# Antibody substitutions against a Uliginosibacterium DUF469 protein

A tryptophan, the last residue of the target chain, lay in the binding site alongside acidic strands and flexible-looking, glycine-rich loops. The target was a DUF469 domain-containing protein from Uliginosibacterium, and the binder was an antibody Fv. No binding was measured; every structure and outcome here was computed.

Target: MTNRPVPSATWLHRLNPRQRKKLRVGEYRETGFELRLVFSEALDARAYMPVWEGLRACAREEGLMLVGLGGQLPLSETDAFVCSEGPGTVREEARQAVLDWLKTQVSVREVEAGPLKDAWYGW

Starting design: VH: QVQLQESGPGLVKPSQTLSLTCTVSGGSLDLLFRSWSWIRQPPGKGLEWIGVINSGGSTDYSPSLKSRVSISWDTSKNQFSLKLSSVTPADTAVYYCARVSTFSGKARVDYWGQGTMVTVSS VL: QSALTQPPSVSGTPGQSVTISCAGANNDIGGYNYVSWYQQLPGTAPKLMIYKNSKRPSGIPDRFSGSKSGNTASLTISGLQAEDEADYYCASSAGIDIVVFGTGTKLTVL

Here is the predicted structure of the unmutated complex.
């Protein structure tokens, strides 16, 4: 990922709505959070599939999508970036709903999540 | 627990290519917030970053070594490799493979291999 | 690109506090560049002690603390112990996945 500095308030004020939409700033800002999962033991495909499918379903219900959830089987850890499906910001309640769902998964020993951050800038 | 192990020849002749492989166990190469790095330490001297390959397969190299270095990976074998061409005795060092984490912050090395000594001598 | 500057050596006695400095040229560690610290015990690979200027990974004692002010970072070791005798390196994040190391400091416990 390329480091993109956070746009200044002065620059944002000078943009019209079409420019803000194209650059994903202002009311078109997109947010997300980093997610890391550690499993209680390395999971084969059969054990991982319910987590993968359930997490994606939980995210979809909250209007979110995930990038990542990769890794080589048997899988002992994985990570993702969770963001809004389309333009918009991720609500803290949606972030918490995903974390709460993950806590119900017996195969998941540890969940780490970053704070909500801009999906495009400040990396 | 993630473990990294370097392997390769300990002796290389001047002008040849140094080739090392890092085998990763207890973790996967292609996680989003992980990158894979080579770092070296000449005897009695400090640590020198060589380069990195990220989760998308893109590489970055130290400017002083960029013309001679290549880092690659084979995710099916959970391995990444270093090639350093046209070596001289100045390339004698302990070579470490390392995992770089970018999760919850900027880059830092969170796991190191045990290191392998490579001597460049005729 | 210049390495981050550290004193070549520092020393202390058991129970004392010592501080190791790490200074960048130009804004190498000012502003947005985070600093990490590594301990290298004799004959071993380095180990991450501090990241994001002041955060400790799990398992690192709280007697190891880090700070940054301006273009200078510091590692402080309180309650110095004999096993703390090692080489210490700071490093700056010079990009998303790029790390630039300091010159290194040998800590001697007297």

Antibody residues are marked HC (heavy chain) or LC (light chain) and numbered sequentially along each chain. Unmarked residues belong to the target.

## Mutant 1

After LC Y34->D and LC N53->D, the modelled interface was more stable than the starting one. Neither position, in CDR-L1 and CDR-L2 respectively, held a steady contact before or after, so any effect was presumably indirect. Elsewhere, HC K106 gained a hydrogen bond to the G122 backbone, LC Y32 settled against N3, and LC I96 exchanged packing on N3 for a backbone hydrogen bond. Both substitutions were kept.

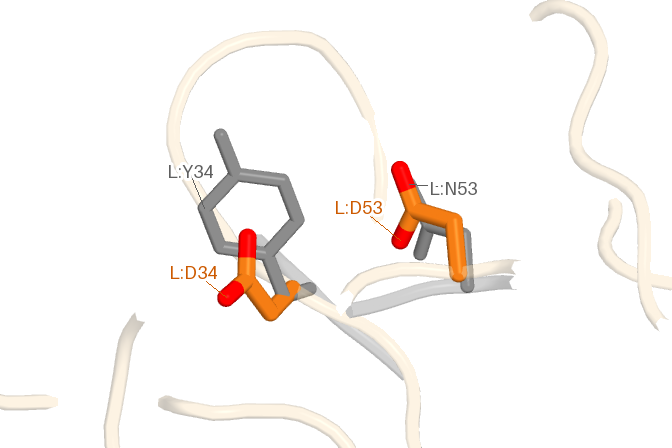
LC Y34->D and LC N53->D, with old side chains gray and new ones orange; target residues, blue in close-ups, are too distant to appear. Dashes in these pictures mark polar contacts in a single prediction; a bond that most other predictions lack is treated as absent in the text.

## Mutant 2

The variant with HC G26->H, HC D60->S, HC F103->L and LC I98->R was predicted to bind less strongly than the best design so far. In CDR-H3, HC F103 had covered E34, L35, R36 and E112; the smaller leucine reached only E34 and R36. The other substitutions removed faint contacts with S76 and M1. Losing the broad ring may have mattered, although it was not tested alone.

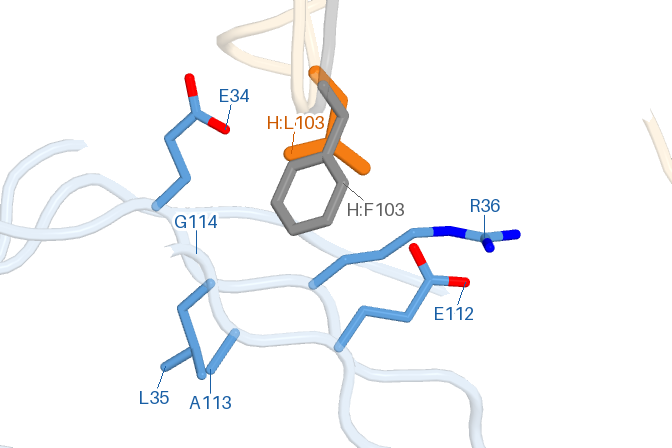
HC F103->L with target E34, L35, R36 and E112.

## Mutant 3

The binder bearing HC R34->G was predicted to underperform the best design so far by a wide margin. This CDR-H1 arginine had formed a salt bridge with E77, despite lying near the like-charged R36. Glycine removed that side chain and may have loosened the loop, but the mutant could not be placed reliably, leaving the explanation uncertain.

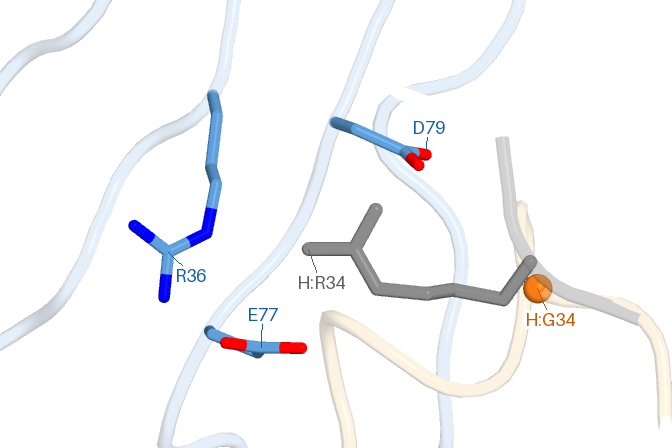
HC R34->G, overlaid on the earlier pose, with target R36, E77 and D79.

## Mutant 4

With HC R99->Y, the computed interaction lost much of its strength. The CDR-H3 arginine had only grazed E77 in the best design so far, although the two formed a salt bridge in the starting design. Positive charge near this acid may have helped, or tyrosine may have fitted poorly. No trustworthy pose emerged to distinguish these possibilities.

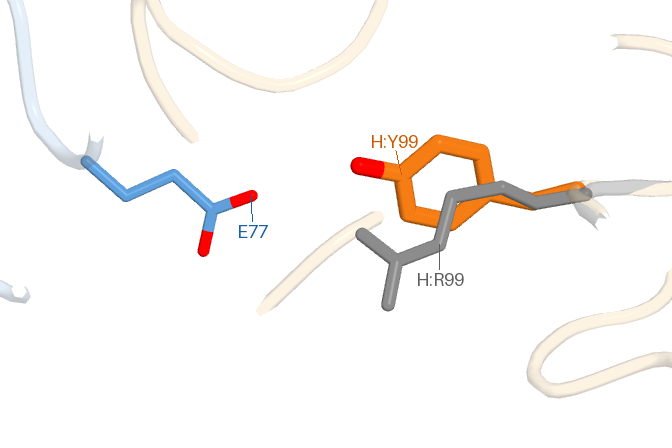
HC R99->Y, overlaid on the earlier pose, with target E77.

## Mutant 5

The modelled interface after LC Y32->E and LC G95->R was about as stable as before. Glutamate in CDR-L1 gave up the tyrosine's packing on N3, P5 and G122 and its hydrogen bond to the W123 backbone. Arginine in CDR-L3 hydrogen-bonded to N3, which glycine had only brushed. Gains and losses may have cancelled, and neither substitution was kept.

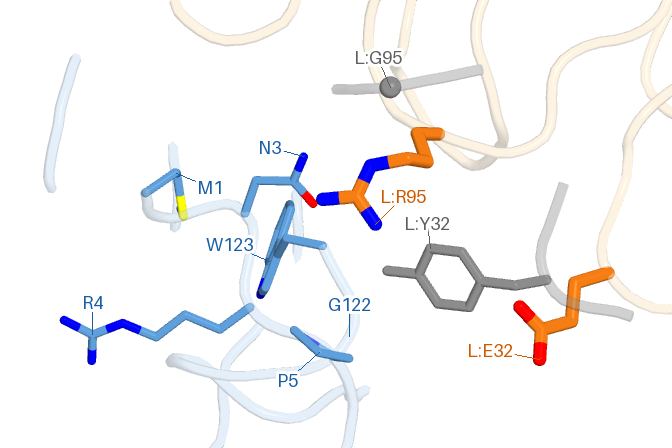
LC Y32->E and LC G95->R with target N3, P5, G122 and W123.

## Mutant 6

The HC F33->Y variant was predicted to bind far less strongly than the best design so far. The CDR-H1 phenylalanine had nestled against E34, D79, A80, F81 and W123. Tyrosine retained the backbone hydrogen bond to D79 but lost A80 and F81, while LC I96 lost its bond to N3. The pocket apparently accommodated an added polar hydroxyl poorly.

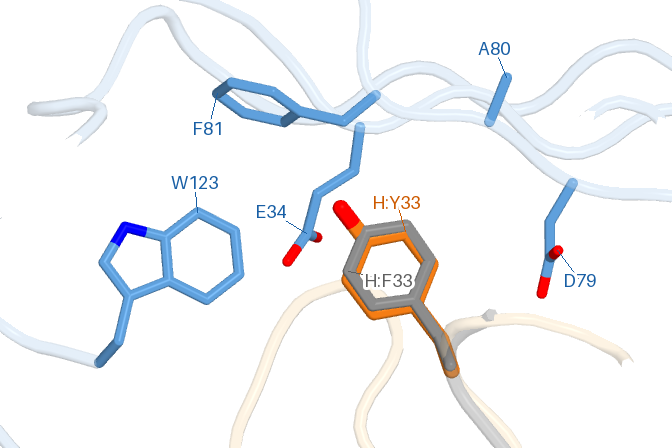
HC F33->Y with target E34, D79, A80, F81 and W123.

## Mutant 7

The binder bearing LC I96->S performed like the best design so far in the predictions. This CDR-L3 position lost its backbone hydrogen bond to N3, but nearby LC A94 formed one instead, and HC F33 reached M1. The loop seemed able to compensate. Serine was not kept.

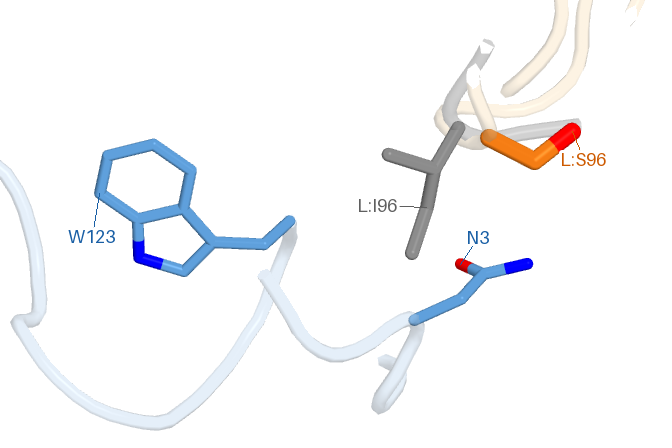
LC I96->S with target N3 and W123.

## Mutant 8

With HC K106->N and LC I96->V, the predicted interaction lost strength. The shorter asparagine in CDR-H3 lacked the lysine's hydrogen bond to the G122 backbone. Valine lost the bond to N3 and only skimmed M1 and W123, while LC Y32 left N3. Since LC 96 had tolerated serine, the lysine's loss was the likelier cause, though unproven.

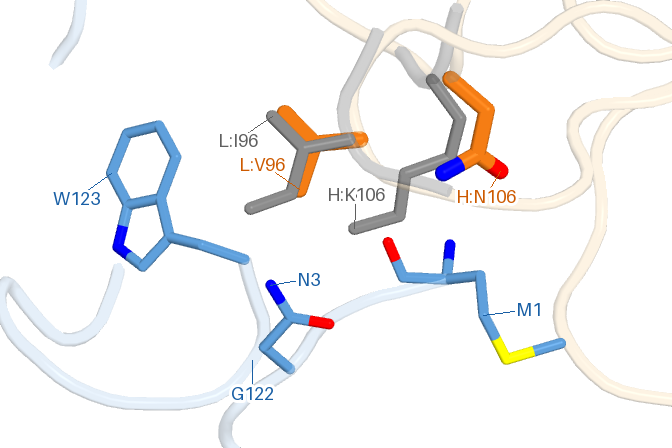
HC K106->N and LC I96->V with target M1, N3, G122 and W123.

## Mutant 9

After HC D30->Y and HC S104->N, the modelled interface was much less stable. Tyrosine in CDR-H1 lost the aspartate's light contact with G71 and Q72. Asparagine in CDR-H3 preserved the backbone hydrogen bond to E34 and reached P115. However, the pose shifted, breaking the hydrogen bonds from HC S28 to Q72 and HC K106 to G122. Either larger side chain could have been responsible.

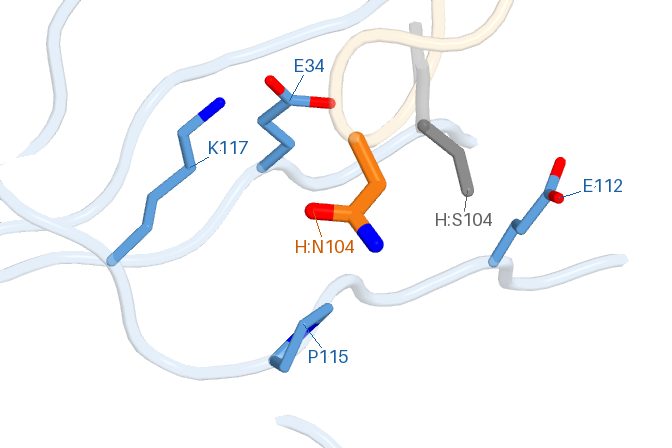
HC S104->N with target E34, E112, P115 and K117.

## Mutant 10

The HC S104->T variant was predicted to bind more strongly than the best design so far. Threonine kept the backbone hydrogen bond to E34, and LC I96 gained packing on T2 and N3. The branched side chain may have steadied CDR-H3, as the local contacts showed no obvious gain. This substitution was carried forward.

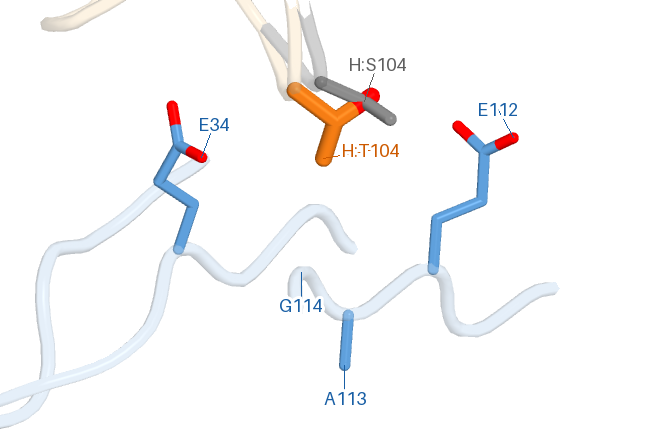
HC S104->T with target E34, E112, A113 and G114.

## Mutant 11

The binder bearing HC S28->H was predicted to match the best design so far. In CDR-H1, histidine stayed against G71, added L75 and E77, and hydrogen-bonded to S76 instead of Q72. Meanwhile, HC R99 lost its salt bridge to E77 and HC L32 left V67, perhaps offsetting the gains. Serine was retained.

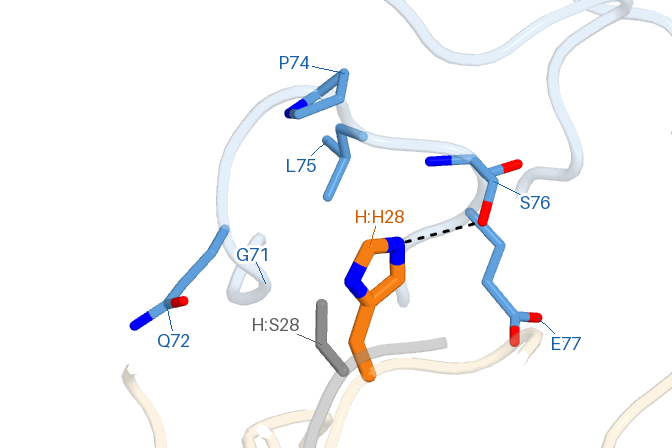
HC S28->H with target G71, Q72, L75, S76 and E77.

## Mutant 12

The variant with HC G26->V, HC V52->L, LC Y32->W and LC I96->L lost predicted strength against the best design so far. Valine in CDR-H1 lost glycine's backbone hydrogen bond to S76, and leucine in CDR-H2 lost a faint contact with M1. Tryptophan merely grazed G122, lacking the tyrosine's bond to W123. LC L96 rested on W123 instead of M1, T2 and N3. The hold on both target termini appeared looser, but no single substitution could be blamed.

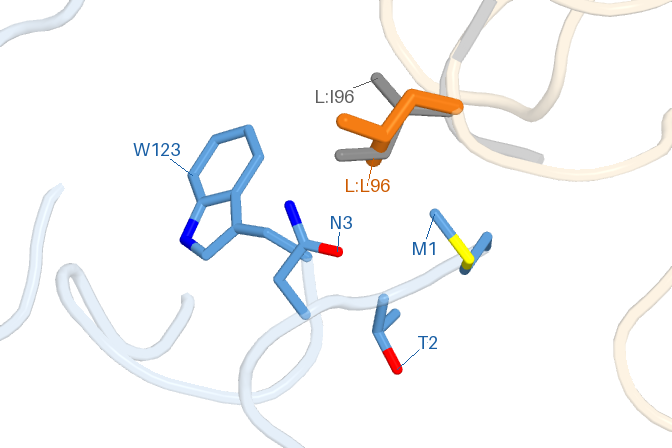
LC I96->L with target M1, T2, N3 and W123.

## Mutant 13

The modelled interface after HC L31->F, HC L32->F, HC R34->Y and LC I96->S was far less stable. In CDR-H1, HC F31 added G70, G71 and D79 to the leucine's contacts, while HC F32 lost A80. HC Y34 hydrogen-bonded to R36 but gave up the E77 salt bridge, and LC S96 left M1, T2 and N3. As in mutant 3, losing the arginine may have been costly, though crowding by the rings was also possible.

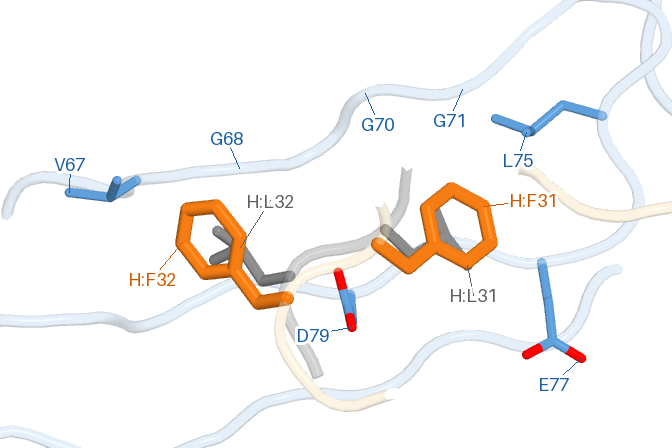
HC L31->F and HC L32->F with target V67, G68, G70, G71, E77 and D79.

## Mutant 14

The variant with HC D30->L, HC T102->I, LC P57->A and LC I96->Y was predicted to bind more strongly than the best design so far. LC Y96 kept the M1 contact and backbone hydrogen bond to N3, trading packing on T2 and N3 for W123. HC L30 only brushed G70, G71 and Q72. HC I102 in CDR-H3 grazed E34 as threonine had, and LC 57 in CDR-L2 remained out of contact. HC R99 lost its salt bridge. Aromatic packing on W123 may have helped, but was not isolated. All four substitutions were kept.

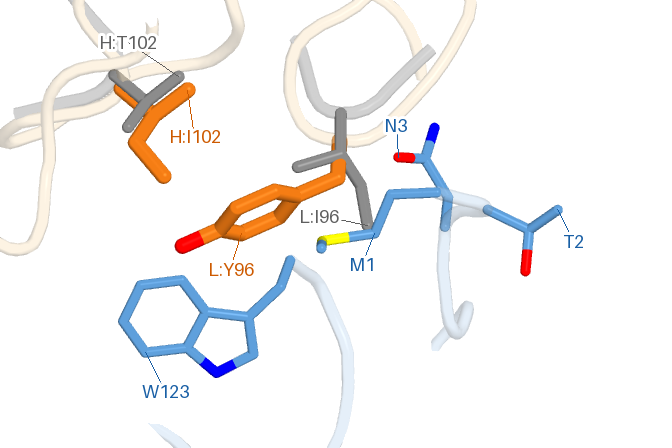
LC I96->Y and HC T102->I with target M1, T2, N3 and W123.

## The final design and the target's preferences

Mutant 14, which included the substitutions of mutants 1 and 10, was the best overall. It was predicted to bind far better than the starting design, with a confidently modelled interface.

Final design: VH: QVQLQESGPGLVKPSQTLSLTCTVSGGSLLLLFRSWSWIRQPPGKGLEWIGVINSGGSTDYSPSLKSRVSISWDTSKNQFSLKLSSVTPADTAVYYCARVSIFTGKARVDYWGQGTMVTVSS VL: QSALTQPPSVSGTPGQSVTISCAGANNDIGGYNDVSWYQQLPGTAPKLMIYKDSKRASGIPDRFSGSKSGNTASLTISGLQAEDEADYYCASSAGYDIVVFGTGTKLTVL

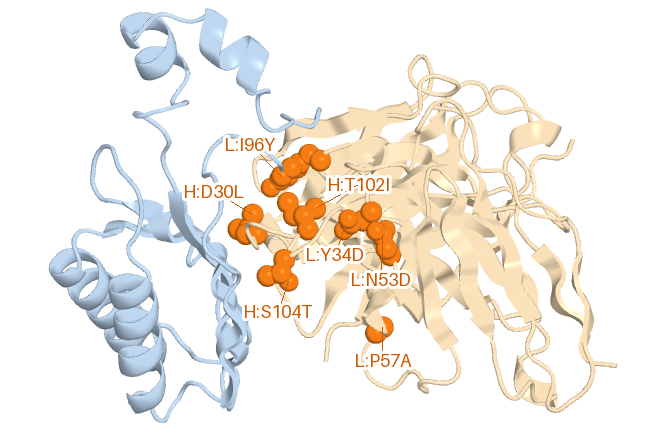
The final complex, with the target pale blue, the binder pale orange and substituted side chains as orange spheres.

The predictions favored a hydrophobic CDR-H1 core: leucines at HC 31 and HC 32, and phenylalanine at HC 33 against F81 and W123, with backbone hydrogen bonds to D79. Near E77, they favored arginines at HC 34 and HC 99, although the latter's salt bridge came and went. Along the E34 strand, threonine was preferred at HC 104, and probably an aromatic ring at HC 103. The target's termini were held by the long HC K106 and tyrosines at LC 32 and LC 96, with the LC positions showing some tolerance.

The clearest changes to avoid, by these predictions, were a hydroxyl on HC F33, glycine at HC 34 and tyrosine at HC 99. Several bulky additions to CDR-H1 at once also looked risky, even where they created new contacts.